User: The target is the Activator of Hsp90 ATPase homologue 1/2-like C-terminal domain-containing protein from a Thermoplasmata archaeon.

Target sequence: MEVITIVQEIELAGSPSTVYEAYMDGAQHAEFTGMPAESDPREGGKMMAGGGYIHGTYTELVPGKRIVQTWHAADFPEGQDSRLELELEPTGTGTLLRMTHSGVPEDIRDEIDEGWKRHYWNLLARYLAGDVGN

Starting binder: SRMAEAKADVEQAIKEAEALVAELAKLNPKKAEEFKAKLEEDKKKFRDYLNDPNAELEDFNLLFLALPVLKTAIKRQIAIDRGEDPSSQ

A model of the two together, with the target as the first chain:
């Protein structure tokens, strides 16, 4: 399967530590996405999101700065994992989140790219701004 | 609202899946009927949720996520039936 890399950036309200915890804490992850999620927030720990649509293993964690994990969605070819990297940097008014998602199967690129925007980062932005569950 | 957005997402995904079933039907009618049956099950769940006053945001979100899996399966079957790159399976 041919693979590609997706890169996205978004500025979010809150400190880098706040953004980091919103992603890494399973209850917060479930709340902002509106879907079941579980997270063992340590290197080697596993996560599940999207009610089982996503699973992965954390491979590098720097609190408030960097999250790297394997990432597999249910429509990926069996046994084919991708790599998700989230970098967090403070700004004058919040946090810049930079996502690099490499190893994405090319034939689902547009679906995954739009999914990140619509079902993750835009919802996280609402959550951090206090617009939750509307 | 998030509920309205979730419903719209399901509607759009269903339309996209219907288009893919129709495309597959020109290549492999037997497989297209199998996928159509699965899609009709999802459409029934959607109608049931729309008529259920207790349906929650999570119900629509989880239903939505079944549709990318179905759409991807149809796209890959189309690729197989066109004789396209096996590595895309």
């Amino acid at each position: 399967m041919e693979v590609i890399t997706i890169v996205q950036e978004i500025e979010l309200a809150g400190s880098p530590s706040t953004v980091y915890e919103a992603y890494m804490d399973g209850a917060q992850h479930a709340e902002f996405t509106g879907m079941p999620a579980e997270s063992d927030p340590r290197e080697g720990g596993k996560m599940m999101a999207g009610g089982g649509y996503i699973h992965g293993t954390y491979t590098e964690l720097v609190p408030g700065k960097r999250i790297v994990q394997t990432w597999h969605a249910a429509d990926f070819p069996e046994g084919q994992d991708s790599r998700l990297e989230l970098e967090l940097e403070p700004t004058g008014t919040g946090t810049l989140l930079r996502m690099t998602h490499s190893g994405v199967p090319e034939d689902i690129r547009d679906e995954i790219d739009e999914g990140w925007k619509r079902h993750y980062w835009n919802l996280l932005a609402r959550y951090l701004a206090g617009d939750v569950g509307n | 609202s998030r509920m309205a957005e979730a419903k719209a997402d399901v509607e759009q995904a269903i339309k996209e899946a219907e288009a893919l079933v129709a495309e597959l039907a020109k290549l492999n009618p037997k497989k297209a009927e199998e996928f159509k049956a699965k899609l009709e099950e999802d459409k029934k769940k959607f109608r049931d949720y729309l008529n259920d006053p207790n349906a929650e945001l999570e119900d629509f979100n989880l239903l939505f996520l079944a549709l990318p899996v179905l759409k991807t399966a149809i796209k890959r079957q189309i690729a197989i039936d066109r004789g396209e790159d096996p590595s895309s399976q």

All structures and binding outcomes here are computer predictions, not measurements.

The binder's Val69 rests against the target's Tyr53 and Ala74. Could V69S weaken the interaction?

Model: Yes, it is predicted to, so the starting design remains the parent. Ser69 only grazes the target's Ala74 and Asp75, and losing the nonpolar contact with Tyr53 is the likely cost.

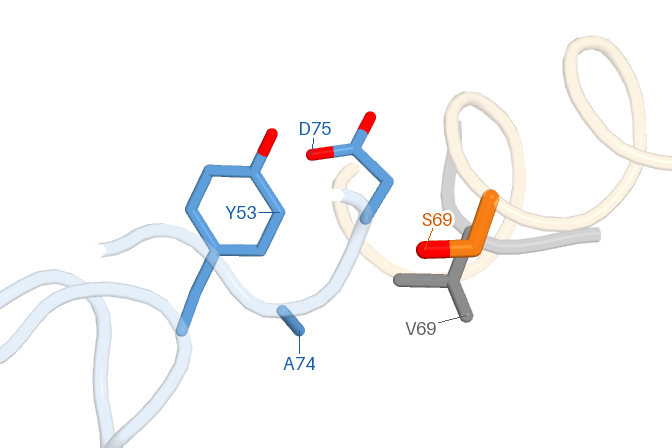
V69S beside the target's Tyr53, Ala74 and Asp75, with the old side chain gray, the new one orange and target residues blue. Here and below, any dashes link polar atoms that lie close in one sampled model; only those that persist from model to model count as bonds in the text.

User: Glu58 touches the target's Pro36, while Thr72 hydrogen-bonds to its Asp75 and lies against Asp75 and Ile108. What happens with E58Q/T72I?

Model: Binding probably deteriorates. Gln58 keeps its contact. Ile72 meets the target's Asp75, Ile108 and Glu111 but has no hydroxyl for the hydrogen bond. The binder's Leu65 gains the target's His119, while Val69 loses Ala74 and Lys71 loses its salt bridge to Glu111. The lost polar contacts may outweigh the added packing.

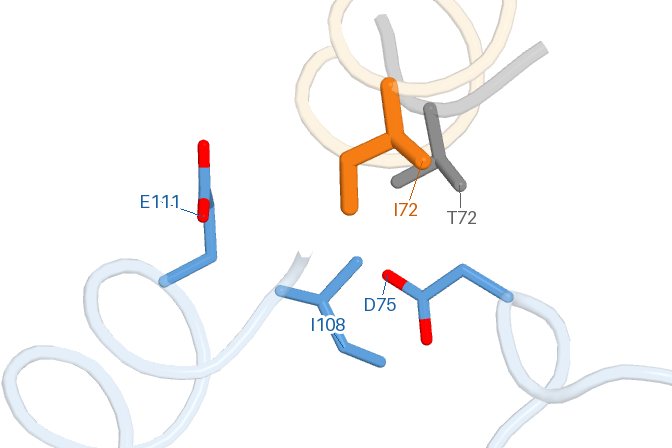
T72I with the target's Asp75, Ile108 and Glu111.

User: Does T72I alone, replacing that hydrogen-bonding threonine, make a better or a worse binder?

Model: A far worse one, by prediction, with no reliable bound pose. This parent may depend on the hydrogen bond to the target's Asp75.

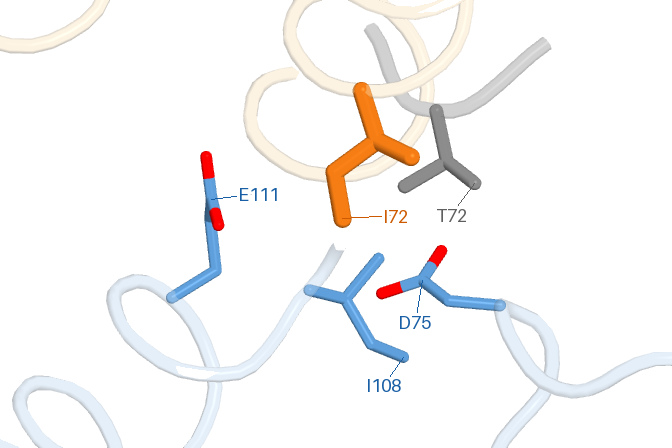
T72I near the target's Asp75, Ile108 and Glu111.

User: Could V69S/T72I, changing the residues against the target's Tyr53 and Asp75 together, weaken the interaction?

Model: Yes, it likely does. Ser69 now hydrogen-bonds to the target's Asp75, perhaps partly standing in for Thr72, and Ile72 contacts Asp75, Ile108 and Glu111. But the Tyr53 contact at position 69 is gone, as is the binder's Lys71 salt bridge.

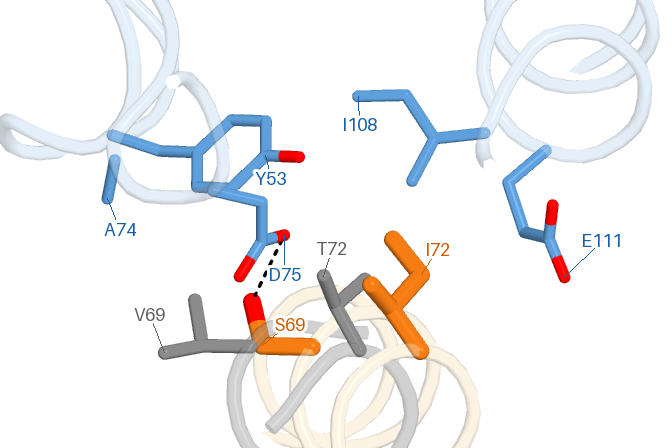
V69S/T72I with the target's Tyr53, Ala74, Asp75, Ile108 and Glu111.

User: On the binder's first helix, Glu5 forms a salt bridge with the target's Arg126, and Asp9 with its Arg118. What does E5Y/D9E do?

Model: Predicted binding falls sharply, and the binder's placement becomes uncertain. Tyrosine removes one negative charge and glutamate holds the other farther out, so either arginine pairing could suffer.

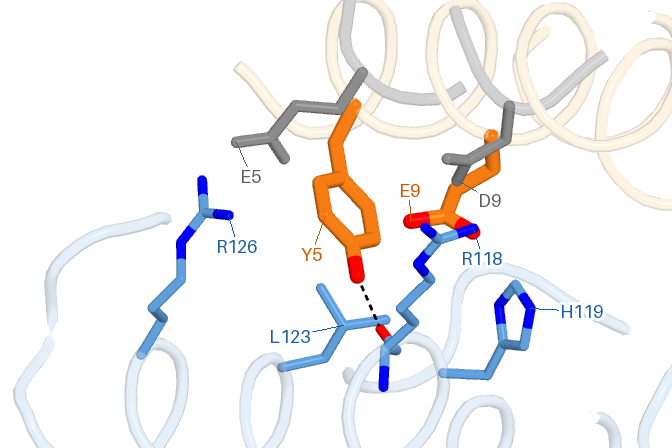
E5Y/D9E with the target's Arg118, His119, Leu123 and Arg126.

User: Leu62 sits against the target's Pro36. Is the binder better or worse with L62V?

Model: Much worse in the model, which finds no convincing complex. Valine is shorter and branches next to the backbone, so it may fit the proline poorly and suit the helix less.

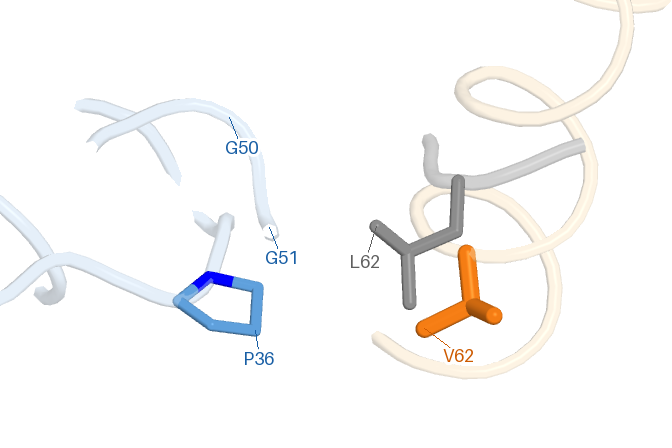
L62V near the target's Pro36, Gly50 and Gly51.

User: Could V69N, at the valine touching the target's Tyr53 and Ala74, weaken the interaction?

Model: Yes, probably severely, and no dependable pose emerges. Like serine, asparagine puts a polar group at a nonpolar contact, and its bulkier amide may be harder to accommodate.

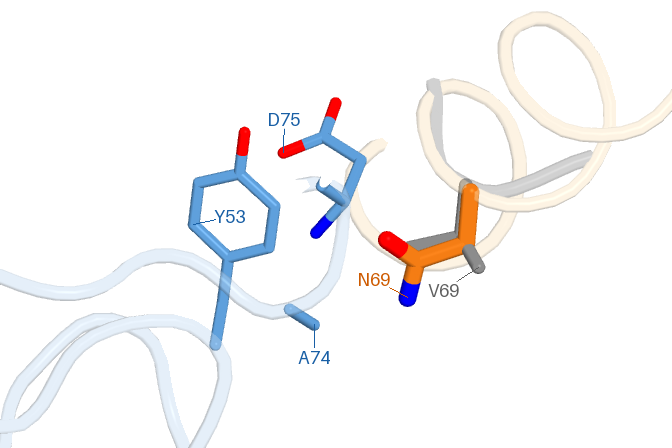
V69N laid onto the parent's pose, by the target's Tyr53, Ala74 and Asp75.

User: Met3 has no steady target contact, and Glu5 pairs with the target's Arg126. What happens with M3E/E5G?

Model: Binding is expected to deteriorate greatly, with no settled pose. Glycine removes the salt bridge and may loosen the helix, though M3E could contribute too.

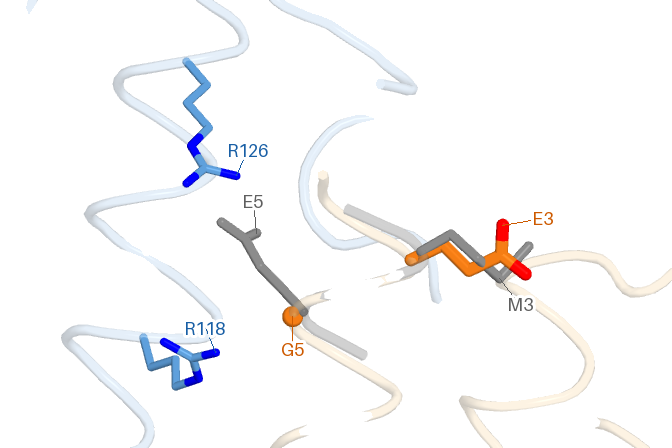
M3E/E5G laid onto the parent's pose, with the target's Arg118 and Arg126.

User: Glu58 contacts the target's Pro36, while Gln89, at the binder's tail, has no lasting contact. Is E58A/Q89L better or worse?

Model: Far worse, according to a prediction that cannot place the binder with confidence. Alanine may be too short to cover the proline, but its effect cannot be separated from that of Leu89.

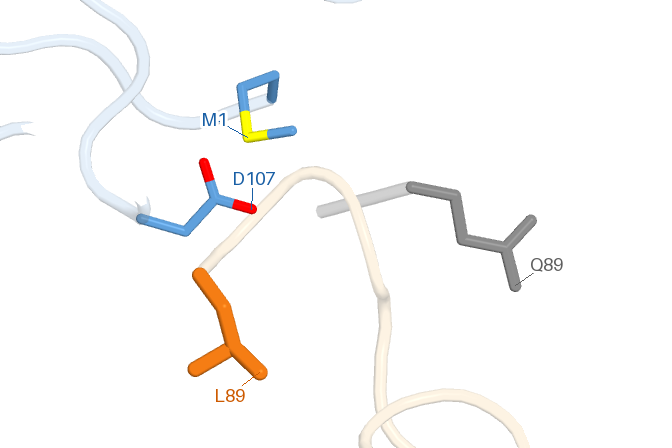
Q89L laid onto the parent's pose, with the target's Met1 and Asp107.

User: Phe64 leans on the target's His119, and Ser88 has no regular partner. Could F64Y/S88N weaken the interaction?

Model: Yes, the predicted loss is large, and the pose is unreliable. The added hydroxyl may be crowded or poorly solvated near the histidine, although the tail change is not ruled out.

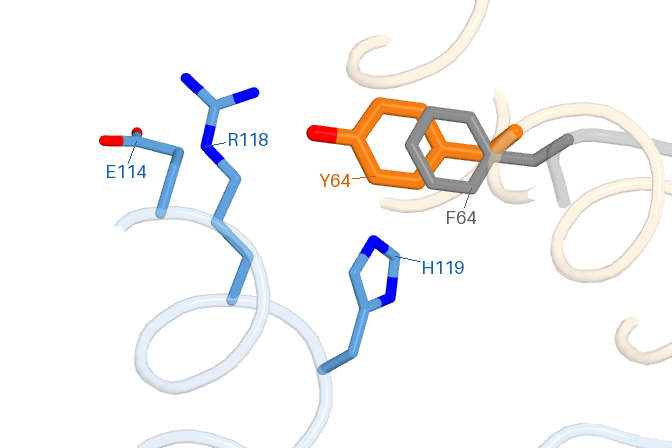
F64Y with the target's Glu114, Arg118 and His119.

User: Arg2 hydrogen-bonds to the backbone of the target's Phe32 and Thr33 and touches Leu123, though it lies near the like-charged Arg126. Lys75 pairs with the target's Glu111. What does R2Y/K75E do?

Model: Binding probably drops steeply, leaving no clear docking position. Tyrosine cannot reproduce arginine's spread of hydrogen-bond donors, and Glu75 would face a target residue of its own charge.

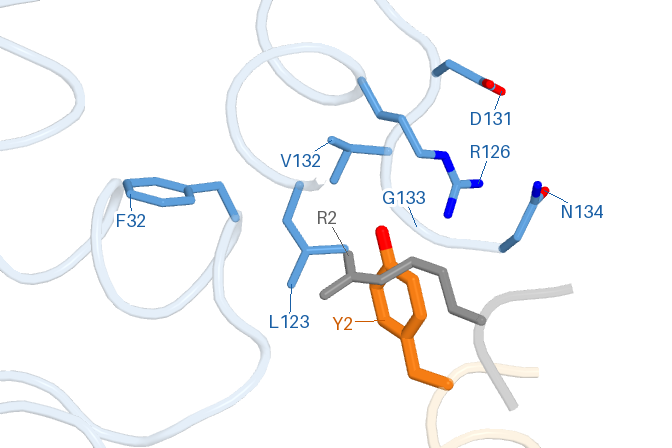
R2Y with the target's Phe32, Leu123 and Arg126.

User: Leu62 covers the target's Pro36, and Thr72 hydrogen-bonds to its Asp75. Does L62I/T72D give a better or a worse binder?

Model: A much worse one is predicted, without a trustworthy pose. Isoleucine shares valine's branching near the backbone, and Asp72 would bring a negative charge up to the target's aspartate. Either could be responsible.

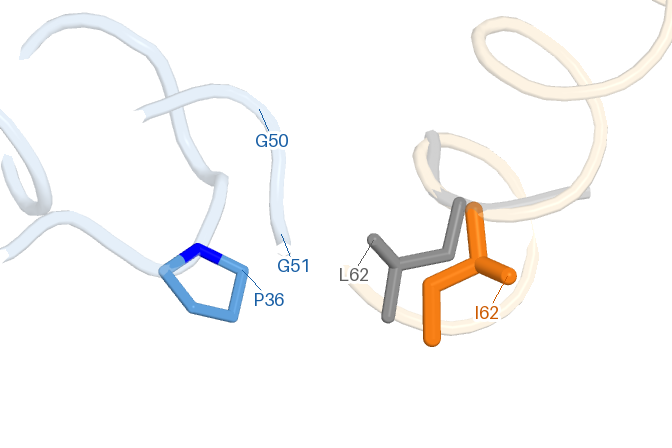
L62I laid onto the parent's pose, near the target's Pro36, Gly50 and Gly51.

User: Arg2 binds the target's backbone, and Ser87 just brushes its Met1 and Glu2. Could R2Y/S87F weaken the interaction?

Model: Yes, likely by a wide margin, and the complex is poorly defined. Both designs with Tyr2 fare badly, which suggests the arginine's hydrogen bonds matter, though neither isolates that change.

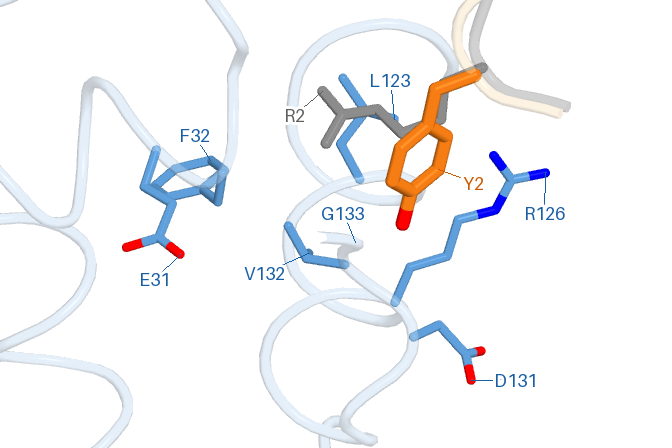
R2Y with the target's Glu31, Phe32, Leu123 and Arg126.

User: Asn61 hydrogen-bonds to the backbone of the target's Gly34 and touches Met35. Arg76 bonds to the backbone of its Asp75, touches Pro77 and pairs with Asp107. What happens with N61D/R76E?

Model: Modelled binding deteriorates drastically, and no firm pose is found. Both changes replace hydrogen-bond donors with carboxylates, and Glu76 would probably repel the target's Asp107.

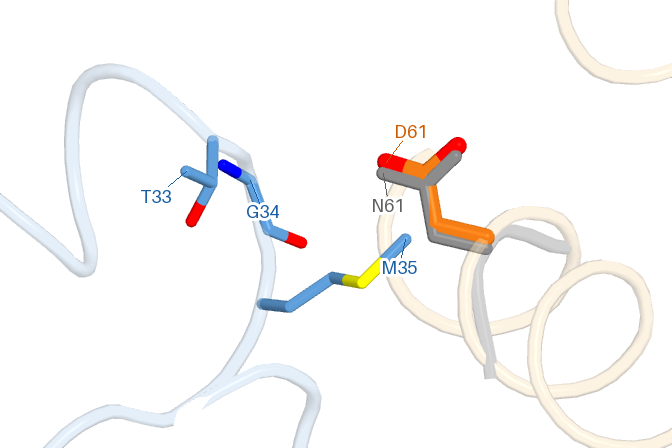
N61D laid onto the parent's pose, with the target's Thr33, Gly34 and Met35.

User: Glu58 lies on the target's Pro36, and Ser87 skims its Met1 and Glu2. Is E58Q/S87N better or worse?

Model: Better, by prediction, and it becomes the parent. Gln58 keeps the proline contact and Asn87 settles against the target's Met1, although the binder's Lys71 loses its salt bridge. A neutral side chain on the proline or the firmer tail contact could explain the gain.

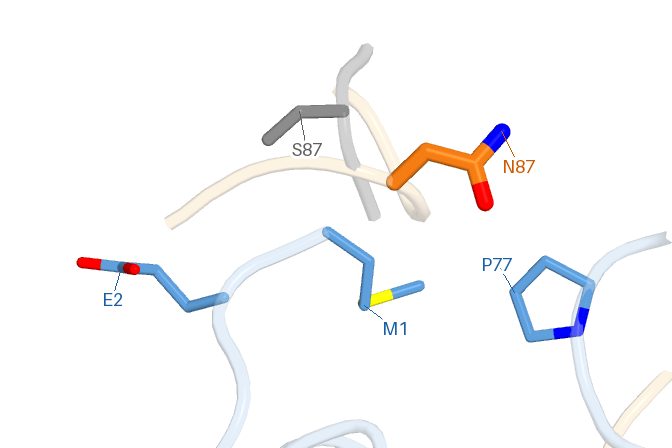
S87N with the target's Met1, Glu2 and Pro77.

User: In this parent, Pro68 scarcely reaches the target's Asp75, and Val69 touches its Tyr53 and Ala74. Could P68L/V69S weaken the interaction?

Model: Unlikely; it should strengthen it greatly, and this design is the new parent. Leu68 lies against the target's Glu111, and Ser69 hydrogen-bonds to Asp75. The binder's Asp9 and Arg76 lose some packing but keep their salt bridges. Replacing a proline within the helix restores a backbone hydrogen bond and may position the serine better. Since V69S hurts in the starting design, its value seems to depend on its neighbors.

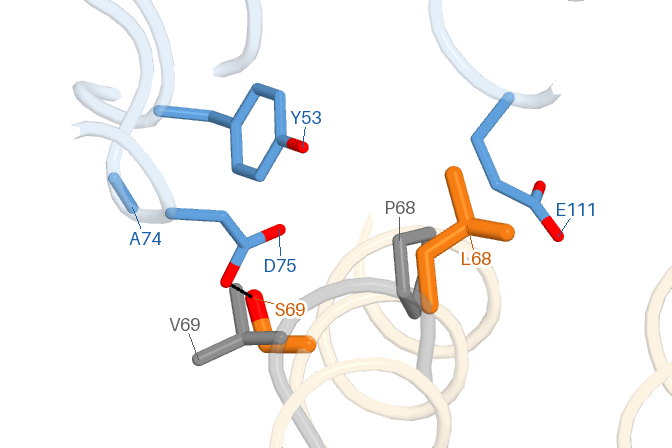
P68L/V69S with the target's Tyr53, Ala74, Asp75 and Glu111.

User: Gln58 and Leu62 both contact the target's Pro36. What does Q58N/L62P do?

Model: Binding probably collapses, with no credible pose, so the parent stays. Proline likely distorts the binder's third helix, and the shorter asparagine may fall short of the target.

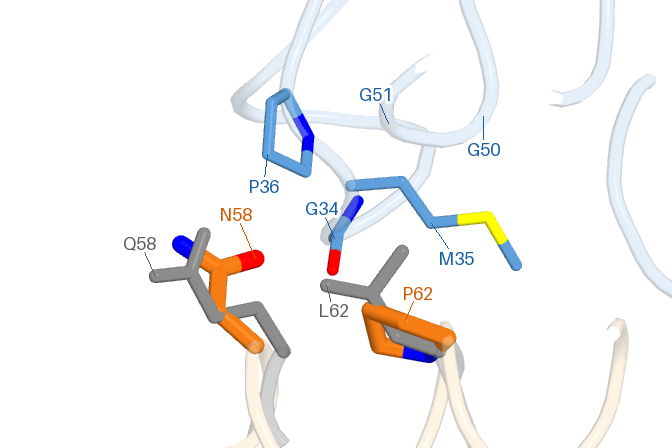
Q58N/L62P with the target's Gly34, Met35, Pro36, Gly50 and Gly51.

User: Thr72 now rests on the target's Asp75 without a hydrogen bond. Does T72I make this parent better or worse?

Model: Better, the model predicts, and the change is kept. Ile72 contacts the target's Asp75, Ile108 and Glu111. With the binder's Ser69 supplying the hydrogen bond, isoleucine seems to add packing at little cost. The earlier loss with V69S/T72I suggests that Leu68 or the other retained changes are needed too.

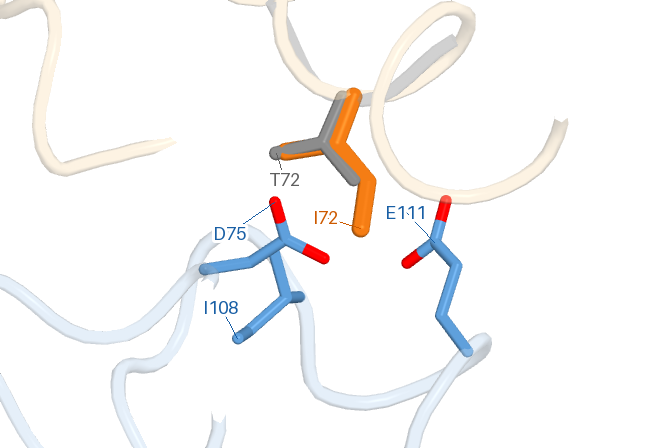
T72I beside the target's Asp75, Ile108 and Glu111.

User: Which design is best overall, and what does this target want from a binder?

Model: The best carries E58Q/P68L/V69S/T72I/S87N. It has a confidently modelled interface and is predicted to bind far better than the starting design.

Final sequence: SRMAEAKADVEQAIKEAEALVAELAKLNPKKAEEFKAKLEEDKKKFRDYLNDPNAELQDFNLLFLALLSLKIAIKRQIAIDRGEDPNSQ

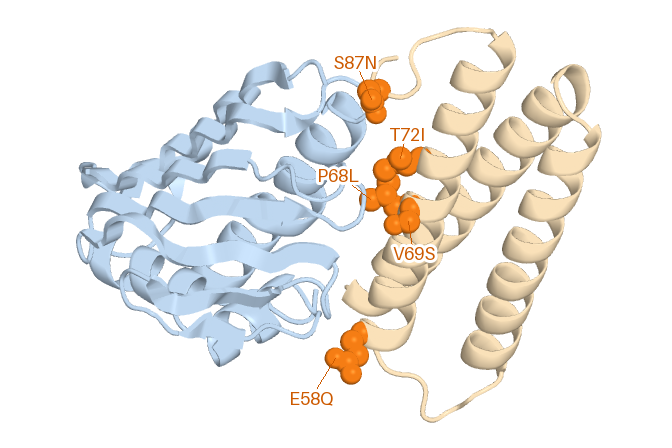
The final complex, with the target pale blue, the binder pale orange and side chains that differ from the start as orange spheres.

The predictions favor an interface carried by the binder's third helix and supported by its first. On the first, they favor Arg2 donating hydrogen bonds to the backbone of the target's Phe32 and Thr33, with the acidic Glu5 and Asp9 facing its Arg126 and Arg118.

On the third, they favor Gln58 and Leu62 over the target's Pro36, the Asn61 amide at its Gly34 backbone, Phe64 on its His119, and Leu65 against its Met35, Gly50 and Tyr53. Farther along, Leu68, Ser69 and Ile72 appear to work as a set, with a small hydroxyl bonding to the target's Asp75 and nonpolar neighbors covering its Glu111 and Ile108. The positive Lys75 and Arg76 complement the target's Glu111 and Asp107, and Asn87 adds a tail contact with its Met1.

The predictions disfavor acids facing the target's acidic patch, proline or side chains branched near the backbone at binder position 62, short residues at 58, and losing the charges at 2 and 5, though much of this rests on paired changes. They also disfavor Ser69 or Ile72 placed in the starting helix while it still holds Pro68.